The binder, an antibody Fv, covered a surface of Marinilabiliales L-rhamnose mutarotase formed by helices and adjoining loops, where charged side chains lay among aromatic and aliphatic ones. All structures and binding outcomes here were computed, and none was measured experimentally.

Target sequence: MMEEPSTKKKLQRVCLTLDLVNDPNLISEYKKYHRPANTWEVIIEGIRNAGIEIMDIYNVDNRLFMICEFPSELSLVECWRKMADAPKQDEWAELMAKFQQALPGHKLEWVEMERIFTLNNTN

Starting design: VH: QVQLVESGGGVAQPGRSLRLSCAASGFTFRYYSMHWVRQAPGKGLEWVAGISFDGEEKYYTDSVKGRFTISRDNSRSTLYLDINSLRAEDTAVYYCARFSFGKNKSAIDLWGLGTLVTVSS VL: DIQVTQSPSSLSAFVGDRVTITCRASQGISNYLNWYQQKPGRAPKLLISSATRLQRGVPSRFTASGSGTHFTLTISSLQPEDFATYYCQQYDLSPHIAFGGGTKVDIK

Structure prediction before any mutation:
Amino acid sequence: MMEEPSTKKKLQRVCLTLDLVNDPNLISEYKKYHRPANTWEVIIEGIRNAGIEIMDIYNVDNRLFMICEFPSELSLVECWRKMADAPKQDEWAELMAKFQQALPGHKLEWVEMERIFTLNNTN
Amino acid sequence: QVQLVESGGGVAQPGRSLRLSCAASGFTFRYYSMHWVRQAPGKGLEWVAGISFDGEEKYYTDSVKGRFTISRDNSRSTLYLDINSLRAEDTAVYYCARFSFGKNKSAIDLWGLGTLVTVSS
Amino acid sequence: DIQVTQSPSSLSAFVGDRVTITCRASQGISNYLNWYQQKPGRAPKLLISSATRLQRGVPSRFTASGSGTHFTLTISSLQPEDFATYYCQQYDLSPHIAFGGGTKVDIK
Repeated sequence: MMEEPSTKKKLQRVCLTLDLVNDPNLISEYKKYHRPANTWEVIIEGIRNAGIEIMDIYNVDNRLFMICEFPSELSLVECWRKMADAPKQDEWAELMAKFQQALPGHKLEWVEMERIFTLNNTN
Repeated sequence: QVQLVESGGGVAQPGRSLRLSCAASGFTFRYYSMHWVRQAPGKGLEWVAGISFDGEEKYYTDSVKGRFTISRDNSRSTLYLDINSLRAEDTAVYYCARFSFGKNKSAIDLWGLGTLVTVSS
Repeated sequence: DIQVTQSPSSLSAFVGDRVTITCRASQGISNYLNWYQQKPGRAPKLLISSATRLQRGVPSRFTASGSGTHFTLTISSLQPEDFATYYCQQYDLSPHIAFGGGTKVDIK
């Protein structure tokens, strides 16, 4: 019996949030590091090698929002661990930490958000 | 060792041009905005020009606009200042300065030793 | 442009004296103010960032306060090695910078 290539890997979506220090100069500088020409290629490679297929970061005021998508058979914990071990990730994280502020009651980290509504309820 | 080393100073006549260079070593140059700060003999510090870490934004004090050009070459870890139409009041020691951004420190945290520019007839 | 004005322009004091240097901004700059020390023939050295944050290796006799438009640098017990010129420096959306006129401190 021939194996069907019947389904693309189903992606799961996780949304995360983190704050920046509420300083216009620091917010502006943080955004400059994320311009396409300024992103570190080795960091991009590390994200892809961790299994992450989509990573988009949005900003309003001092608030950040990340959409992250990866294959359903992986977990966020697995992807984050692999990314944390990637080349230059510690250096990038140290640089980013100069601009970032922990959410109240949290360590300095991206915090997973709960999805509280979805329009297309299939069950 | 983390350092900035300026060169290119010297004596020049009014109306002439000079290029100042600043070689950075011991840190990742392309992560920092850079500045030129000058000091006339016996006078205070005067900010002259600044450039973003990616070179996309450049800023100048009013007295040098149109005459001075700041630039950087991140592949060579070098900052430049092109000084045109030199005037007597441009006589100063020119410092290369690294600006660090951060929640705990946003300041010039590294200075070169300076290079002297003397404008005389 | 934001201007910063220092006072006094110079002072003389005895070792052990408490000295205070003032910096005033032409408009509110929150805590976007730094202090530098410069000894003759040397490049400046960062002492204080963000109006009040003492840099590593700077003696605890140096303190700074202020926000908005009025800032001070205080040396609680002046030492011979504190003979220098002191500059305040504001910054605004990088890379704009302005320095105060400086305060020369002479030890009697």

Residues are numbered sequentially along each chain. Initially, heavy-chain CDR-H1 met target Y33 and W40, while CDR-H2 faced the stretch from E29 to N38. CDR-H3 spanned target V21, L26, E29 and A97 to Q100, and the light chain covered target D23 to N25. Each round mutated the best design so far, called the parent.

## Round 1: heavy-chain E57A

With E57A in CDR-H2, computed binding went down sharply. The glutamate had formed salt bridges with target K32 and R35, and the variant could not be placed reliably on the target. Alanine has no carboxylate, so lost charge pairing was the likely cause.

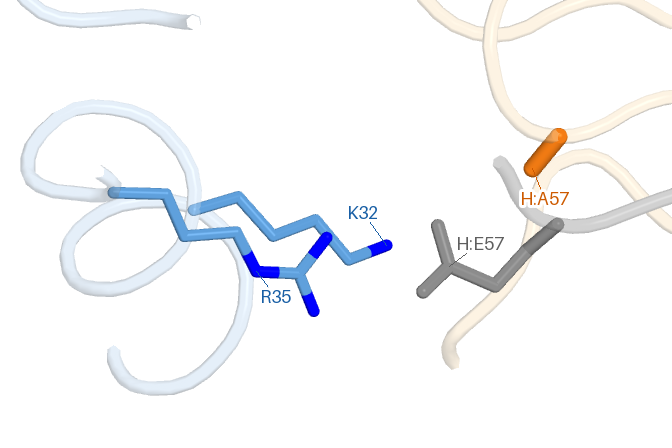
Heavy-chain E57A beside target K32 and R35, with the old side chain gray, the new one orange and target residues blue. Here and below, any dashes link polar atoms that lie close in one sampled model; a bond that most other predictions lack is treated as absent in the text.

## Round 2: heavy-chain D54T/E57D

The CDR-H2 pair D54T/E57D ranked far lower than the parent. Heavy-chain D54 had formed a salt bridge with target R35 and a hydrogen bond with N38. One mutation removed a charge and the other shortened an acid's reach, but no dependable complex emerged, and their effects could not be separated.

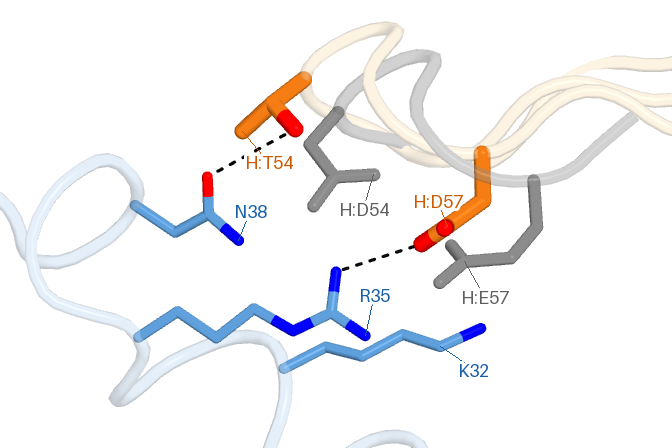
Heavy-chain D54T/E57D with target K32, R35 and N38.

## Round 3: heavy-chain D54Y

D54Y was predicted to impair binding. Tyrosine still rested against target N38, but the hydrogen bond to it and the salt bridge to R35 were gone. An aromatic ring apparently could not compensate for those polar interactions.

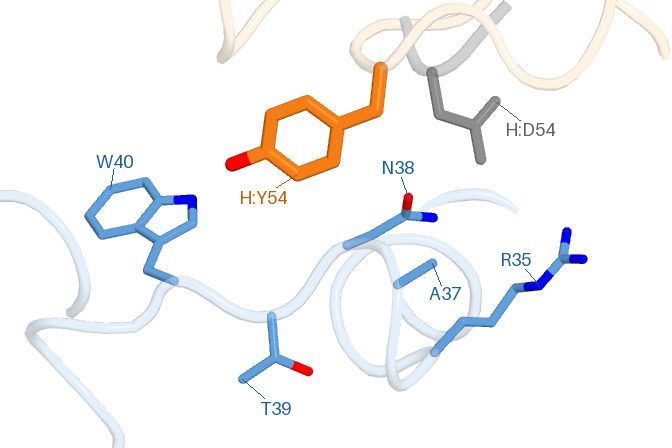
Heavy-chain D54Y near target R35, N38 and W40.

## Round 4: heavy-chain F53V/D54E

The F53V/D54E variant was expected to be a much weaker binder. In CDR-H2, F53 had lain against target E29, K32, Y33 and N38, whereas valine reached only Y33. Glutamate kept the charge of heavy-chain D54 yet lost its salt bridge and hydrogen bond, merely grazing target A37, N38 and W40. Either change could have been responsible.

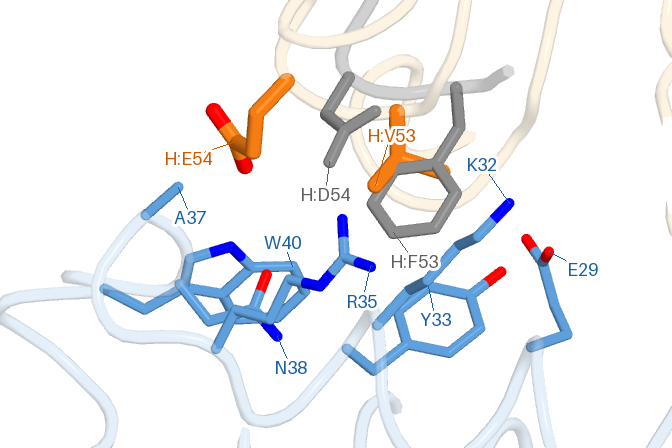
Heavy-chain F53V/D54E among target E29, K32, Y33, R35 and N38.

## Round 5: heavy-chain F101A/K103L

F101A/K103L in CDR-H3 was predicted to impair binding severely. The phenylalanine had nestled against target L26, E29 and F99. The lysine had contacted target V21 and K98 and hydrogen-bonded to the backbone of A97 and Q100. Alanine lacks the ring and leucine the amino group, although the variant's uncertain placement left both explanations open.

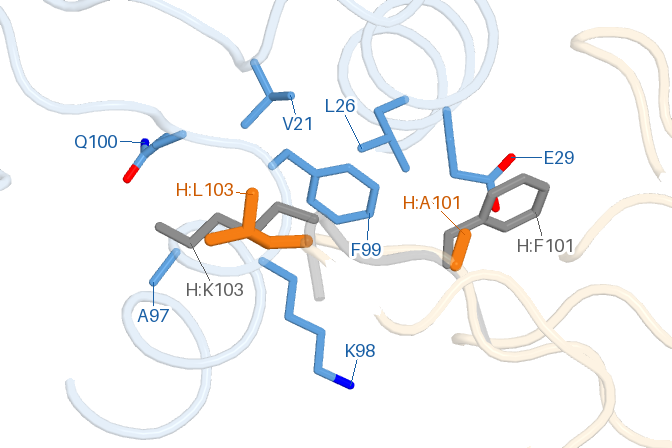
Heavy-chain F101A/K103L overlaid on the parent's pose, with target V21, L26, E29 and A97 to Q100.

## Round 6: heavy-chain F53R

F53R ranked far lower. No trustworthy binding geometry was obtained. Arginine plausibly fitted poorly because it replaced a nonpolar contact with target Y33 and brought positive charge near K32.

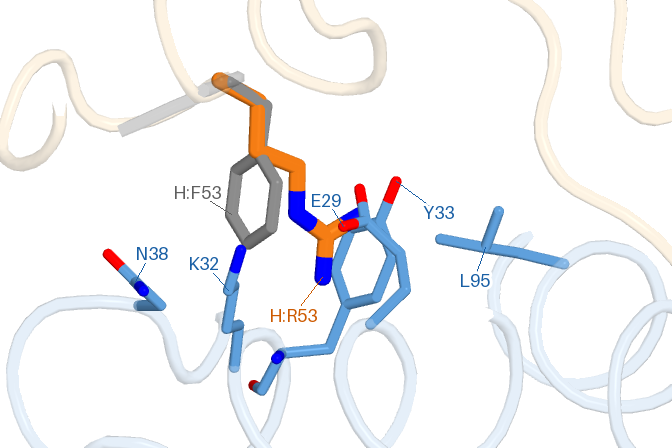
Heavy-chain F53R overlaid on the parent's pose, with target E29, K32, Y33 and N38.

## Round 7: heavy-chain F101Y

F101Y left computed binding essentially unchanged, and the parent was retained. Tyrosine preserved the contacts with target L26, E29 and F99, suggesting that the ring did the work and the hydroxyl added little.

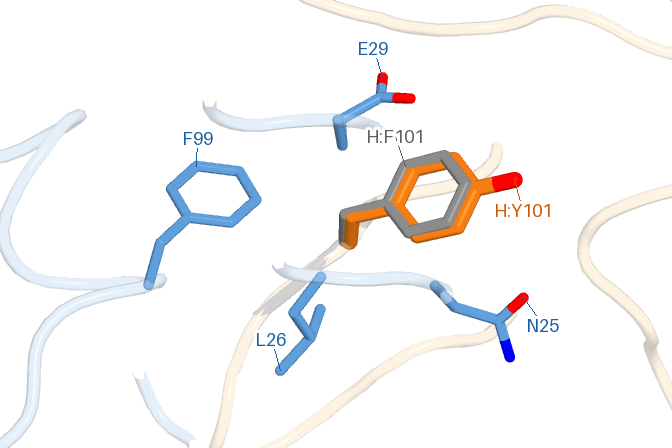
Heavy-chain F101Y against target L26, E29 and F99.

## Round 8: heavy-chain T28F/F53Y/K103S, light-chain L93F

Combining heavy-chain T28F/F53Y/K103S with light-chain L93F sent computed binding steeply down. Heavy-chain T28 in CDR-H1 had made no lasting contact, while light-chain L93 in CDR-L3 had met target P24 and N25. Serine was probably too short to reproduce the lysine's hydrogen bonds, but with simultaneous changes and no reliable complex, no single mutation could be blamed.

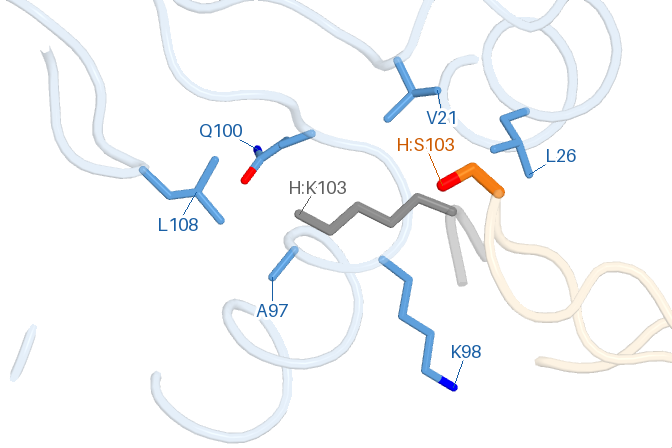
Heavy-chain K103S overlaid on the parent's pose, with target V21, A97, K98 and Q100.

## Round 9: heavy-chain S52Q/F101K

The S52Q/F101K variant was predicted to bind far more weakly. Its position on the target was unresolved. S52 in CDR-H2 had lacked a consistent contact, whereas F101K would put a charge beside hydrophobic target L26 and F99. That mismatch may have contributed, as may the bulkier glutamine.

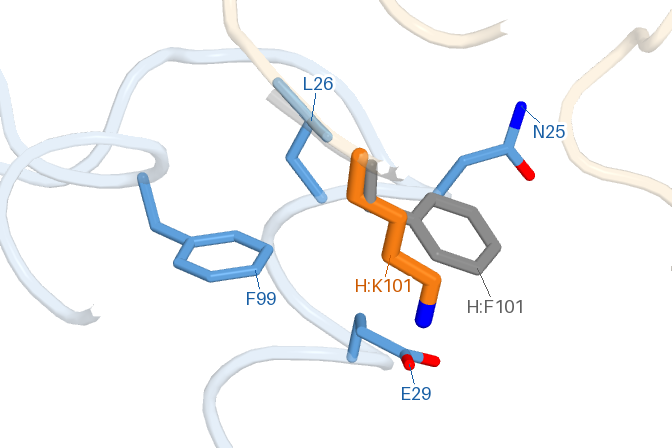
Heavy-chain F101K overlaid on the parent's pose, with target L26, E29 and F99.

## Round 10: heavy-chain T28K/F53L

T28K/F53L ranked higher and replaced the starting design as the parent. Leucine kept the contacts with target Y33 and N38 but gave up E29 and K32, and the new lysine sat near the like charge of target K88. Neither change obviously explained the gain. Elsewhere, heavy-chain Y31 acquired contact with the target's Y33 beyond its backbone bond, plus a hydrogen bond to W40, while light-chain L93 lost its packing against target N25.

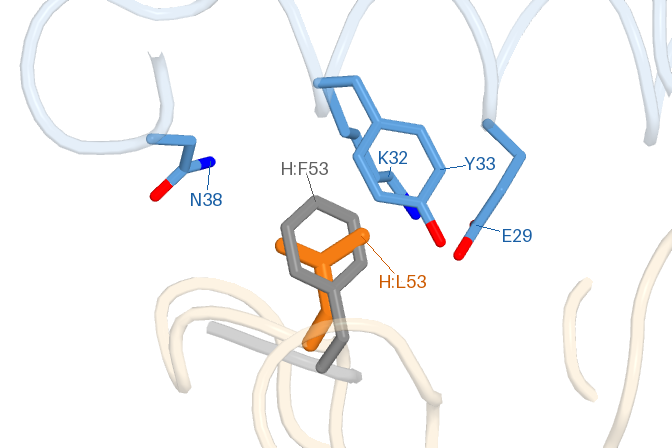
Heavy-chain F53L with target E29, K32, Y33 and N38.

## Round 11: heavy-chain L53P/G102L

Computed binding went down greatly with L53P/G102L. Heavy-chain L53 had contacted target Y33 and N38, and G102 in CDR-H3 had only brushed target L26 and K98. No credible complex was modelled. Proline could have distorted CDR-H2, or leucine could have crowded the glycine's site.

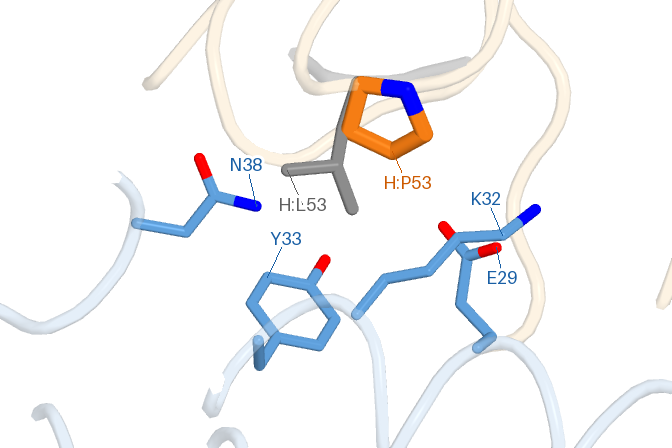
Heavy-chain L53P overlaid on the parent's pose, with target Y33 and N38.

## Round 12: heavy-chain D54Q

The D54Q variant was expected to be a far weaker binder. It had no well-defined placement. Glutamine can form hydrogen bonds but cannot replace the salt bridge to target R35, which, like round 3, pointed to a need for the carboxylate.

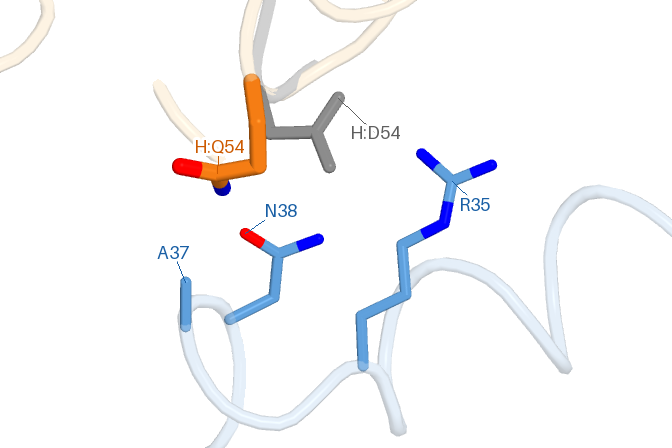
Heavy-chain D54Q overlaid on the parent's pose, with target R35, A37 and N38.

## Round 13: light-chain Y32H

Y32H in CDR-L1 was predicted to improve binding and was carried forward. Histidine kept the hydrogen bond to target D23 without the tyrosine's packing in this model. A smaller, more polar ring may have suited the acidic partner, though the contacts alone did not establish why.

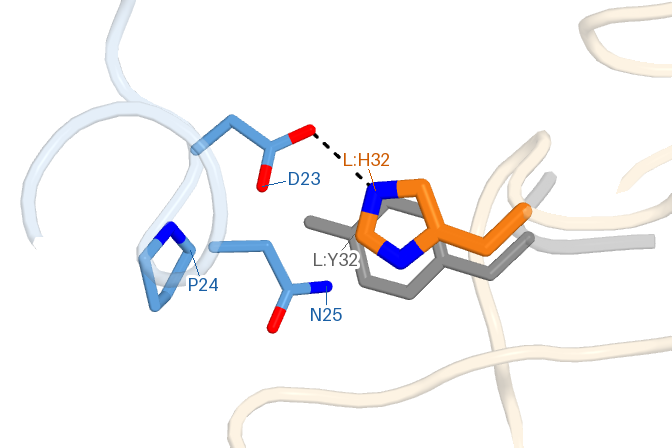
Light-chain Y32H beside target D23, P24 and N25.

## Round 14: heavy-chain Y31I, light-chain R53N/D92H/H96S

With heavy-chain Y31I and light-chain R53N/D92H/H96S, the design was predicted to bind more tightly and became the parent. The CDR-H1 isoleucine kept the backbone hydrogen bond to target Y33 and lay against Y33, W40 and, newly, L95. In the light chain, H92 retained the aspartate's backbone hydrogen bond to target N25, while positions 53 (CDR-L2) and 96 (CDR-L3) made no persistent contact before or after.

Heavy-chain K28 also gained contact with target W40, and light-chain Y91 a backbone hydrogen bond to target N25, as light-chain L93 released target P24 and N25. Broader hydrophobic contact was a plausible benefit, but no mutation was tested alone.

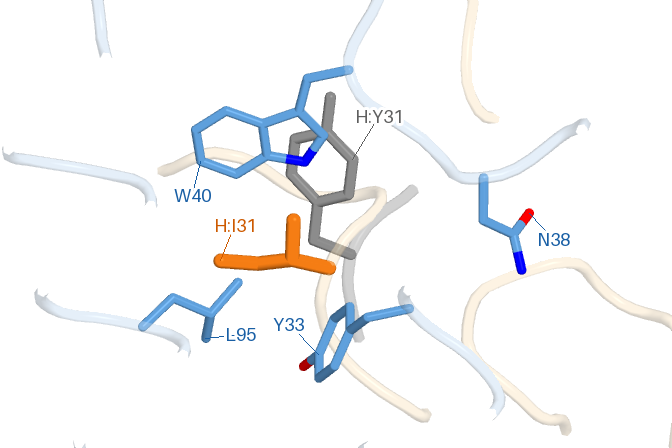
Heavy-chain Y31I among target Y33, N38, W40 and L95.

## Final design and target preferences

The round 14 variant was the best overall and ranked far higher than the start. It carried heavy-chain T28K/Y31I/F53L and light-chain Y32H/R53N/D92H/H96S.

Final design: VH: QVQLVESGGGVAQPGRSLRLSCAASGFKFRIYSMHWVRQAPGKGLEWVAGISLDGEEKYYTDSVKGRFTISRDNSRSTLYLDINSLRAEDTAVYYCARFSFGKNKSAIDLWGLGTLVTVSS VL: DIQVTQSPSSLSAFVGDRVTITCRASQGISNHLNWYQQKPGRAPKLLISSATNLQRGVPSRFTASGSGTHFTLTISSLQPEDFATYYCQQYHLSPSIAFGGGTKVDIK

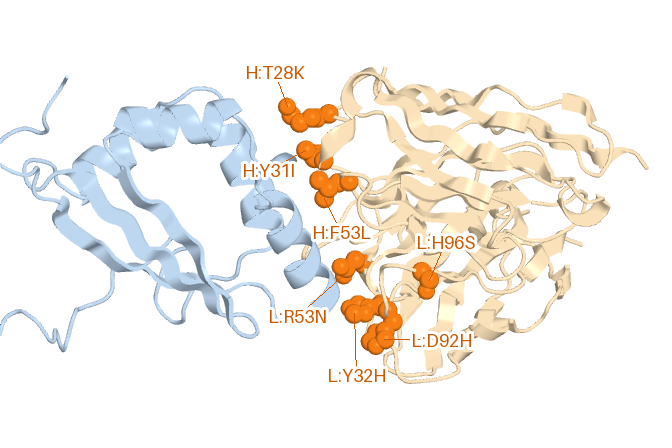
The final complex, with the target pale blue, the binder pale orange and side chains differing from the start as orange spheres.

On the heavy chain, the predictions favored acidic D54 and E57 facing target R35, nonpolar leucine at 53 against target Y33 and N38, and phenylalanine or tyrosine at 101 against target L26 and F99. Heavy-chain I31 beside target W40 and L95, and heavy-chain K103 bonding to the target backbone, were supported only by combined mutations, as was the preference for leucine over phenylalanine at 53. On the light chain, they favored histidine at 32 facing target D23, accompanied by CDR-L3 backbone hydrogen bonds to target N25.

The predictions argued most clearly against removing the charge at heavy-chain 54 or 57 and against arginine at 53. Less certainly, they disfavored changing the length of either acid, valine or proline at heavy-chain 53, and losing the ring at 101 or the lysine at 103.